# Fitting a helical minibinder to a copper(I)-binding protein

The site on this copper(I)-binding protein poses a problem of mixed chemistry. Its strands present methionines and histidines, while the surrounding loops set arginines among alanines, glycines and other nonpolar residues. A binder has to cover greasy patches and accommodate charged groups with the same face.

Target sequence, possibly one domain of the protein: MIHRRILLGALPLLPVAAQAHHHQGQVQPVQHQHGATSLGPLRVEAPWTRAALEGRQGAGFMTIRNTGTVADRLVSATSPVAGRVELHTHLRDGDVMRMRPVEDIPVPAGGSATLQPGGLHLMFMGLNRTLVAGETVPVTLRFAAAGEVTVQLRVQAAGARGHGH

Starting binder, 75 residues long: MSEIEKLMEKFKKENEIPDDVAYAILAFALAFLKKTGSIEKAIELLRKEAEEIKKEDPTLHFFAKKFAKYLEEQQ

Backbone model:
């Protein structure tokens, strides 16, 4: 290791990962989902939803990574299974968690945004069908910079973790 | 509308539960009842599911446990 390049000039200034507000590092990815979906520098990983009932509300979850140098924002979502999709977060109110709409979800350059139970999430309003374990649910995400992408949310199975049926 | 669905509507209002949480719990409870044919076994499975999800979904864990107790009291 006598002959080494000078590394000072270029690379050490790039590692800016300004994520980590708000959420615990406890991401709950669905381990059996399809691979990640890419849109430019964005990578949508582990998209999933809970079981949910026709005519009622549901929630969607995922991790959105941004490998680029430009910050982005998730600004809206749509799905054919819901009358509308909103962006929400939970807000702690004493011993109770309440939901609150948000206008967008920032995805920092070189960082990520995590949509997970107890935090940021998609909110499905007016489901037109019951979401059944093992199905996938299409959701089109609209980002301010990167544009649109459709991902498939895996409906988490009741008892998928060995509950005996 | 089934009895368990009516009980969830009452429980949801009394406890001010977010709709997505309430209806996820109800979806689990209905699925367990359909599989087992027994409200007692469905309650047991709901409690077990609530414990399994505690780390990943603490809100669902909390209210699923409360709903299981509520159902048990209605028996």
């Amino acid at each position: 290791m006598i002959h080494r390049r000078i590394l000072l000039g270029a690379l050490p200034l790039l590692p800016v990962a300004a994520q980590a507000h708000h959420h615990q590092g406890q991401v709950q990815p669905v381990q059996h989902q399809h691979g990640a979906t890419s849109l430019g520098p964005l990578r949508v990983e582990a998209p999933w939803t809970r079981a949910a009932l026709e005519g009622r509300q549901g929630a969607g979850f995922m991790t959105i990574r941004n490998t680029g140098t430009v910050a982005d924002r998730l600004v809206s979502a749509t799905s054919p299974v819901a009358g509308r999709v909103e962006l929400h977060t939970h807000l702690r109110d004493g011993d109770v968690m309440r939901m609150r709409p948000v206008e967008d979800i920032p995805v920092p350059a070189g960082g990520s945004a995590t949509l997970q139970p107890g935090g940021l999430h998609l909110m499905f309003m007016g489901l037109n069908r019951t979401l059944v374990a093992g199905e996938t649910v299409p959701v089109t995400l609209r980002f301010a910079a990167a544009g649109e992408v459709t991902v498939q949310l895996r409906v988490q199975a009741a008892g998928a973790r060995g509950h005996g049926h | 509308m089934s009895e368990i669905e009516k009980l969830m509507e009452k429980f949801k209002k009394e406890n001010e539960i977010p709709d997505d949480v309430a209806y996820a719990i109800l979806a689990f409870a209905l699925a367990f009842l359909k599989k087992t044919g027994s409200i007692e076994k469905a309650i047991e499975l709901l409690r077990k599911e609530a414990e399994e999800i505690k780390k990943e979904d603490p809100t669902l864990h909390f209210f699923a446990k409360k709903f299981a107790k509520y159902l048990e009291e209605q028996q």

All structures and binding outcomes here come from computation, not from measurement. Each mutant makes one change to the parent, meaning the best design up to that point.

## Mutant 1

What does D to S at position 20, in the binder's second helix, do?

Result: The mutant ranks far lower and is dropped. D20 forms a salt bridge with target R50 and lies against target G58, A59 and M123. With serine, no reliable binding arrangement emerges. Being shorter and uncharged, it probably cannot replace either the ion pair or the fit.

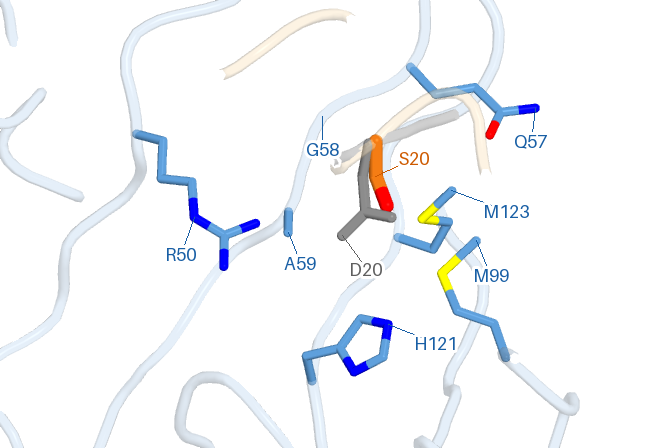
D to S at position 20, overlaid on the parent's pose near target R50, G58, A59 and M123, with the old side chain gray, the new one orange and target residues blue. Throughout, dashed lines are the polar contacts of just the one model drawn; the description keeps to bonds found in a majority of the models.

## Mutant 2

How does P to H at position 18, in the loop before the second helix, fare?

Result: It is predicted to be severely damaging, so proline stays. P18 rests on target M99, whereas the histidine mutant finds no convincing placement. Proline offers a compact nonpolar ring and restrains the backbone, and losing either property could be responsible.

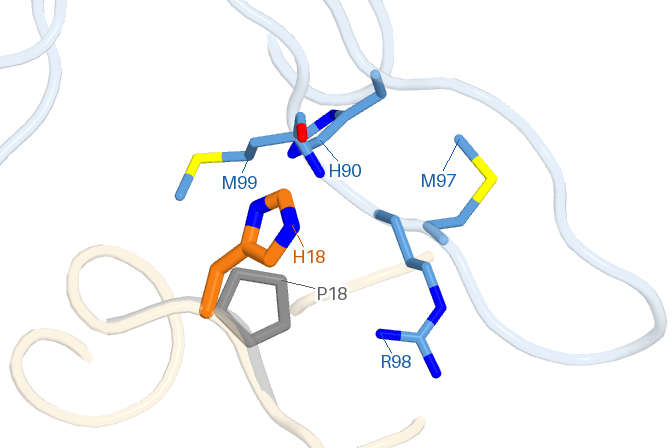
P to H at position 18, overlaid on the parent's pose near target H90, M97 and M99.

## Mutant 3

What follows from T to L at position 59, in the fourth helix?

Result: The modelled interaction gets stronger, and this mutant becomes the parent. Threonine lies against target M97, while leucine only grazes target R50 and G118. These contacts do not explain the gain. Leucine may suit the methionine-rich surroundings better, and it generally favors a helix more than threonine does.

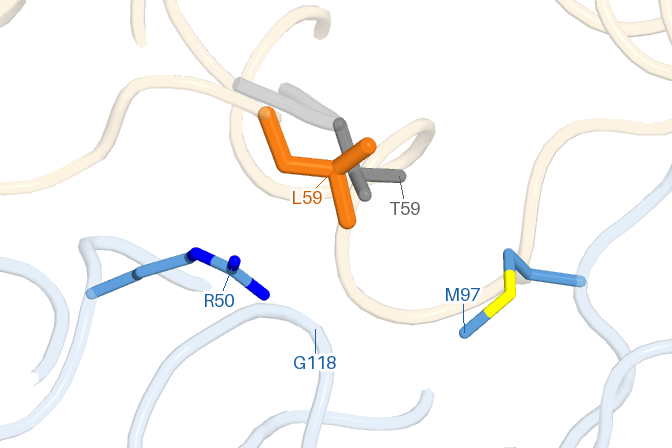
T to L at position 59, with target R50, M97 and G118.

## Mutant 4

What is the effect of E to Q at position 52, in the third helix?

Result: The ranking is about level, and the parent stands. E52 has no lasting contact with the target, and glutamine merely brushes target R161. Binder D19 also gains a hydrogen bond to target Q57. The charge at 52 appears to contribute little.

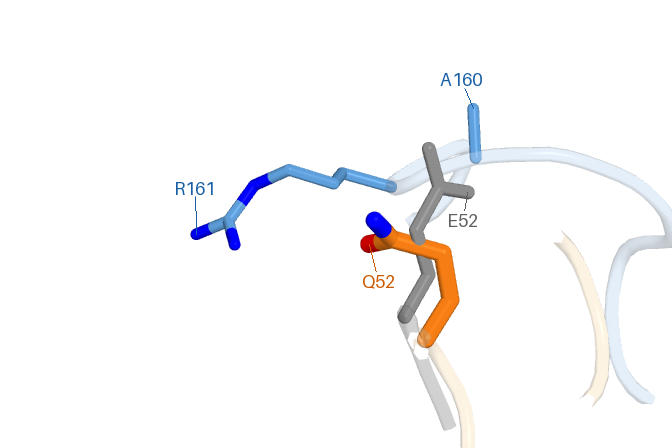
E to Q at position 52, with target A160 and R161.

## Mutant 5

How does E to Y at position 52 compare?

Result: It is predicted to be tolerated, with no advantage, and is not kept. Tyrosine reaches target G159, where glutamate had no firm partner. Binder P18 now also meets target M97, and binder L59 meets target H90 and M97. Extra contacts alone evidently need not improve a design.

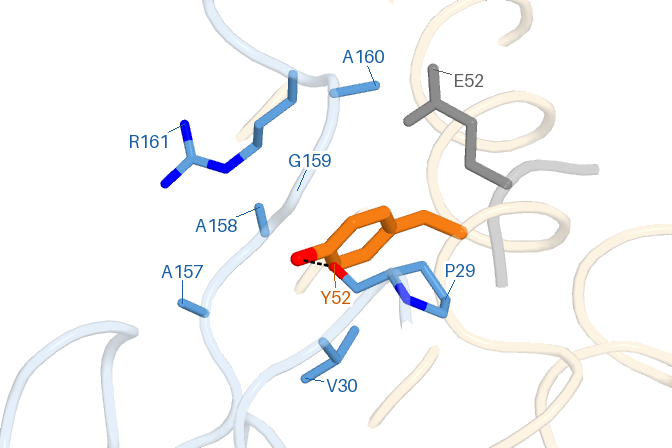
E to Y at position 52, with target A158, G159, A160 and R161.

## Mutant 6

What happens with D to Y at position 20?

Result: This mutant comes out far behind in the prediction and is discarded. The salt bridge to target R50 and the fit against G58, A59 and M123 give way to an unresolved binding position. Since small serine and large tyrosine both fare badly, the likely requirement is aspartate's charge at aspartate's size.

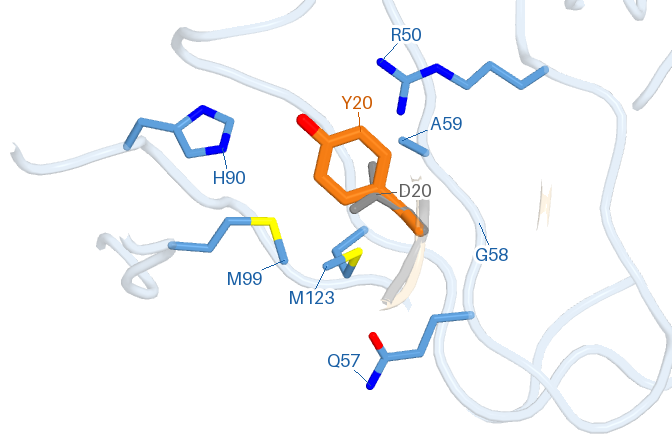
D to Y at position 20, overlaid on the parent's pose near target R50, G58, A59 and M123.

## Mutant 7

Where does E to W at position 56, in the third helix, rank?

Result: It ranks lower, so the parent is retained. E56 pairs with target R5 and leans on target W48. Tryptophan only skims target P117, and the binder shifts, with its L59 settling on target M97. The bulky ring may be hard to fit beside W48.

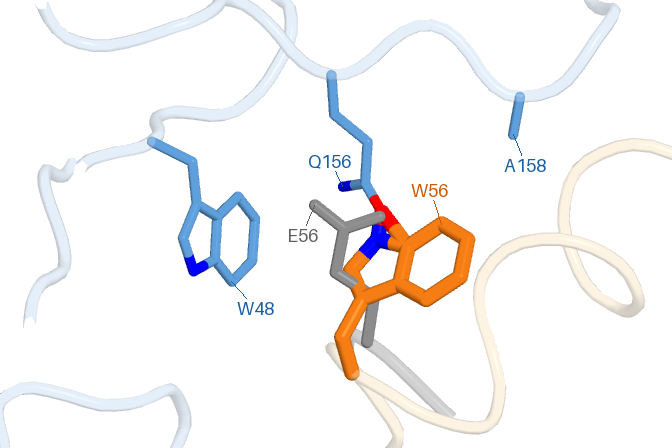
E to W at position 56, with the parent overlaid on the new pose near target W48, Q156 and A158.

## Mutant 8

What does Y to H at position 23, in the second helix, do?

Result: The modelled interaction gets weaker, and tyrosine stays. Y23 both lies along target R56 and hydrogen-bonds to it. Histidine still touches R56 and adds target Q57, but its hydrogen bond goes to the Q57 backbone instead. A new salt bridge from binder E5 to target R56, and contacts from binder P18 and L59 to target M97, do not compensate. Tyrosine's longer reach probably suits the arginine better.

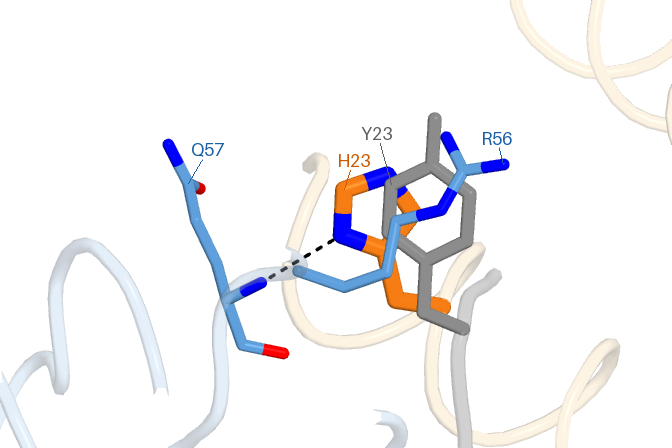
Y to H at position 23, with target R56 and Q57.

## Mutant 9

How does F to L at position 28, in the second helix, fare?

Result: It comes out ahead in the prediction and joins L59 in the parent. Both side chains sit against target A51. Binder P18 gains contact with target M97, but that also occurs in mutants that bring no improvement. The contacts leave the cause open, although smaller, more flexible leucine may fit more easily.

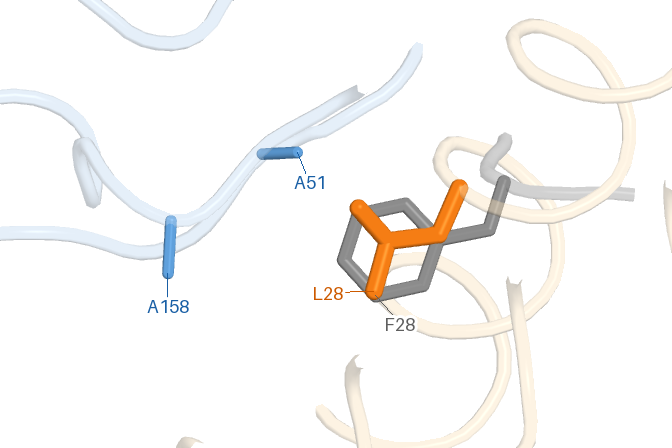
F to L at position 28, with target A51 and A158.

## Mutant 10

What follows from L to E at position 59?

Result: The mutant ranks lower and is set aside. Leucine lightly touches target H90, M97 and G118, whereas glutamate forms a salt bridge with target R50. The binder moves: its E49 gains target A157, but its P18 leaves target M97 and M99, and its D19 leaves target Q57. The new ion pair seems to come at the expense of packing elsewhere.

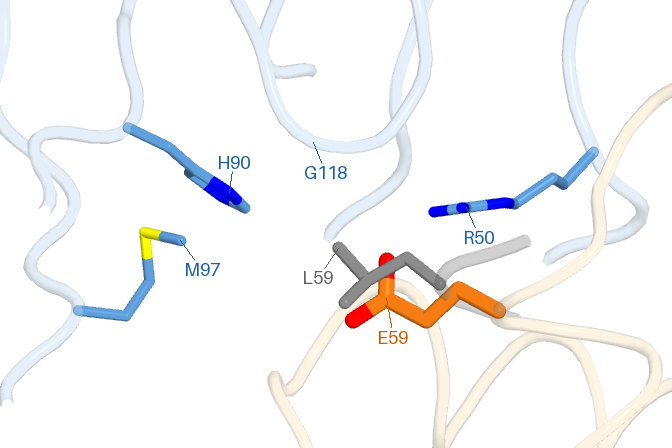
L to E at position 59, with target R50, H90, M97 and G118.

## Mutant 11

What is the effect of A to F at position 27, in the second helix?

Result: It is predicted to be damaging, and alanine remains. A27 nestles against target A51, A52 and L53. Phenylalanine keeps A51 and L53 but trades A52 for A158, while binder F63 picks up target M97. The ring probably prevents the close approach to this loop that a methyl group allows.

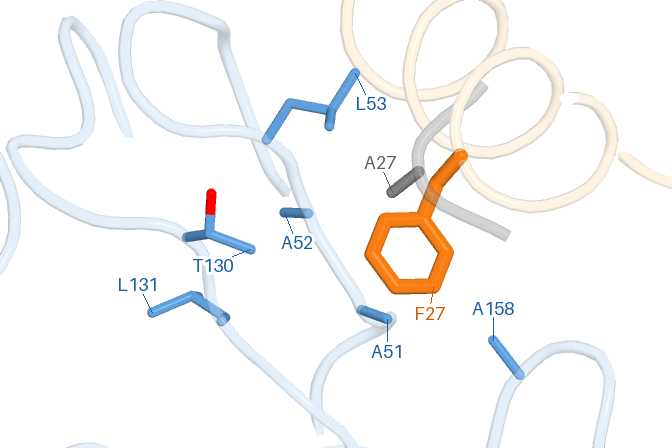
A to F at position 27, with target A51, A52, L53 and A158.

## Mutant 12

How does E to K at position 56 compare?

Result: It is predicted to be advantageous and is carried forward with L28 and L59. In this parent, glutamate makes only glancing contact with target W48 and P117. Lysine lies against target W48 and Q156. A slender, positively charged chain can sit favorably along an aromatic ring, which may be why lysine helps where tryptophan does not.

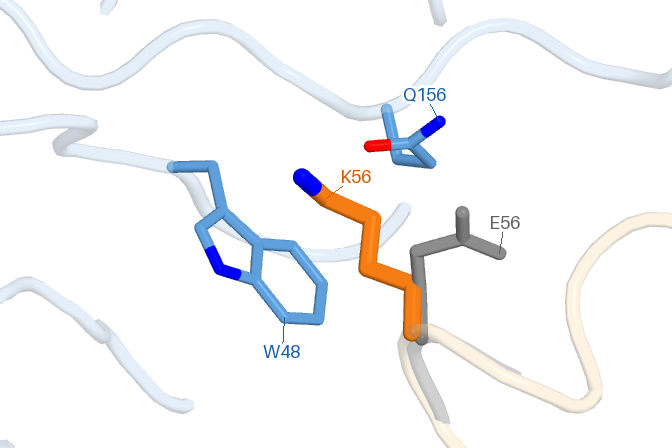
E to K at position 56, with target W48 and Q156.

## Mutant 13

What does L to E at position 59 do now that the parent carries K56?

Result: The modelled interaction gets much weaker, and leucine stays. Glutamate again bridges to target R50, replacing leucine's faint contacts with R50, H90, M97 and G118. Binder D20 and D57 pair with that arginine in the starting design, so another acid may crowd like charges together in a partly nonpolar spot.

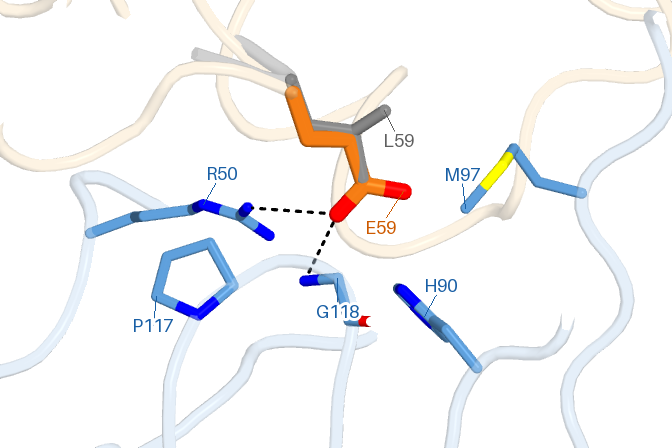
L to E at position 59, with target R50, H90, M97 and G118.

## Mutant 14

Where does E to K at position 73, in the fourth helix, rank?

Result: It ranks about the same and is not adopted. Neither side chain has a lasting contact with the target, so the charge reversal is probably too remote to matter.

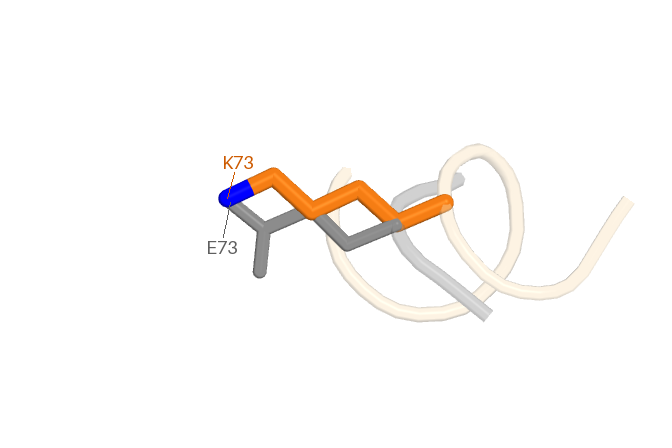
E to K at position 73, with no target residue near enough to be drawn.

## Mutant 15

What happens with F to Y at position 63, in the fourth helix?

Result: The prediction is essentially unchanged, and so is the parent. F63 has no regular partner on the target, and tyrosine just reaches target D95 and M97. Binder E52 also meets target R161. The added hydroxyl seems too peripheral to make a difference.

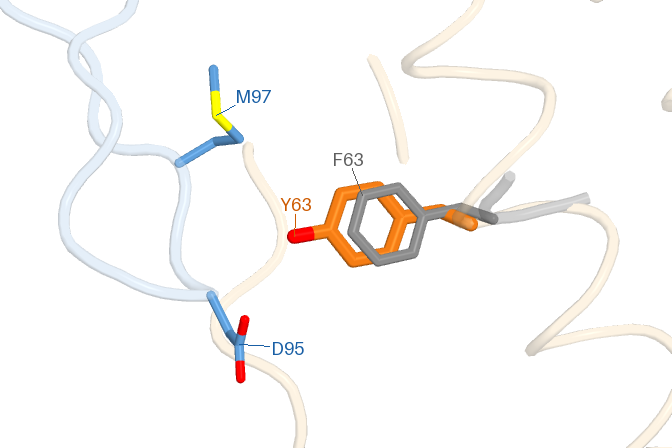
F to Y at position 63, with target D95 and M97.

## Mutant 16

How does A to N at position 27 fare?

Result: It falls far behind in the prediction and is dropped. Asparagine abandons target A51, A52 and L53 to hydrogen-bond and pack with target R56, and the binder shifts. Binder P18 swaps target M99 for G118, and binder D19 gives up target Q57 for backbone hydrogen bonds involving H90 and M97. The salt bridge from binder E9 to target R56 disappears. Together with phenylalanine, this suggests that position 27 needs to be both small and nonpolar.

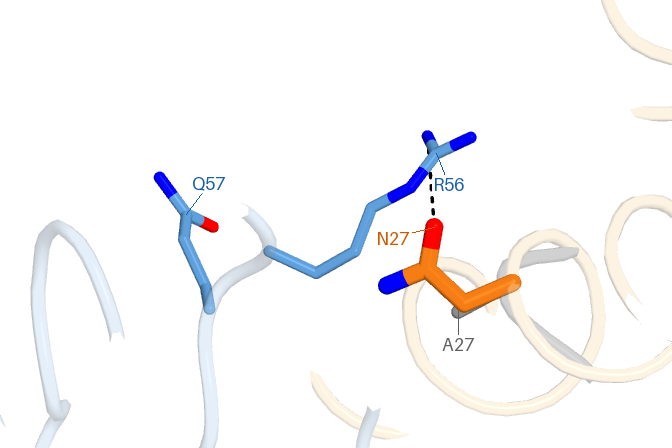
A to N at position 27, with the parent overlaid on the new pose near target R56 and Q57.

## Mutant 17

What follows from L to A at position 60, in the fourth helix?

Result: The mutant ranks lower, so leucine is kept. Both residues only brush target R50, and the contacts do not account for the loss. Leucine may instead support the packing of the binder's own helices.

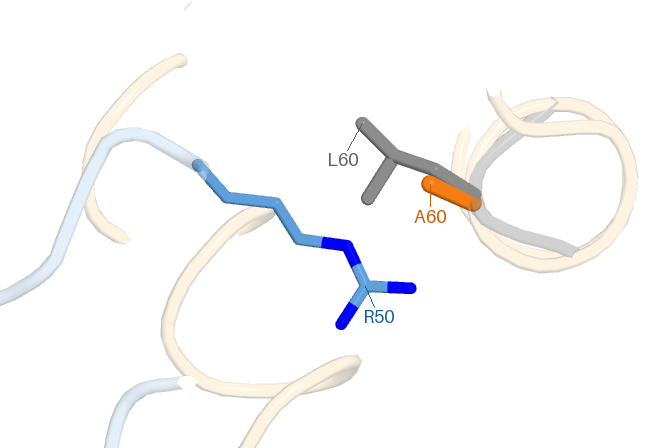
L to A at position 60, with the parent overlaid on the new pose near target R50.

## What this target wants from a binder

The best design ranks far higher than the start. It carries F to L at position 28, E to K at position 56 and T to L at position 59.

Final sequence: MSEIEKLMEKFKKENEIPDDVAYAILALALAFLKKTGSIEKAIELLRKEAEEIKKKDPLLHFFAKKFAKYLEEQQ

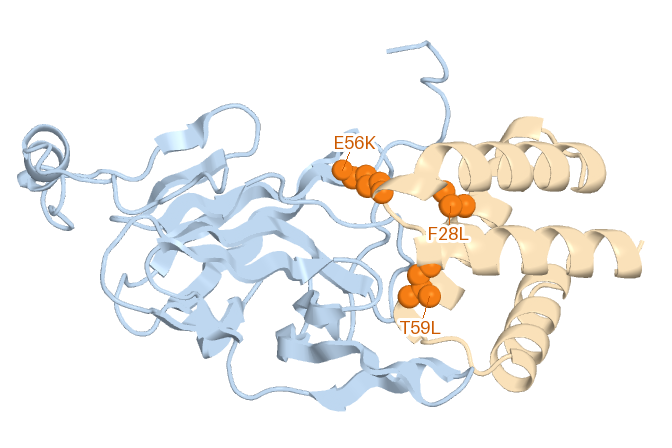
The whole final complex, with the target pale blue, the binder pale orange and side chains that differ from the start as orange spheres.

The predictions favor an interface built around the binder's second helix and the loop before it. They call for proline at 18 against target H90, M97 and M99, a short acid at 20 paired with target R50, and tyrosine at 23 along target R56. Position 27 does best with alanine, tucked against target A51, A52 and L53, and position 28 prefers leucine to phenylalanine. Binder L26 and L30 also cover target L53, while binder E9 and D57 pair with target R56 and R50, respectively, although none of these is varied here.

Beyond that helix, the predictions favor lysine at 56 beside target W48 and Q156, and leucine at 59 and 60 despite their slight direct contact. Positions 52, 63 and 73 accept the changes tried without gain.

They argue against disturbing P18 or D20, shortening Y23 to histidine, putting bulk or polarity at 27, and placing tryptophan at 56 or an acid at 59. At this site, a new salt bridge or hydrogen bond is not predicted to pay off when it displaces close packing.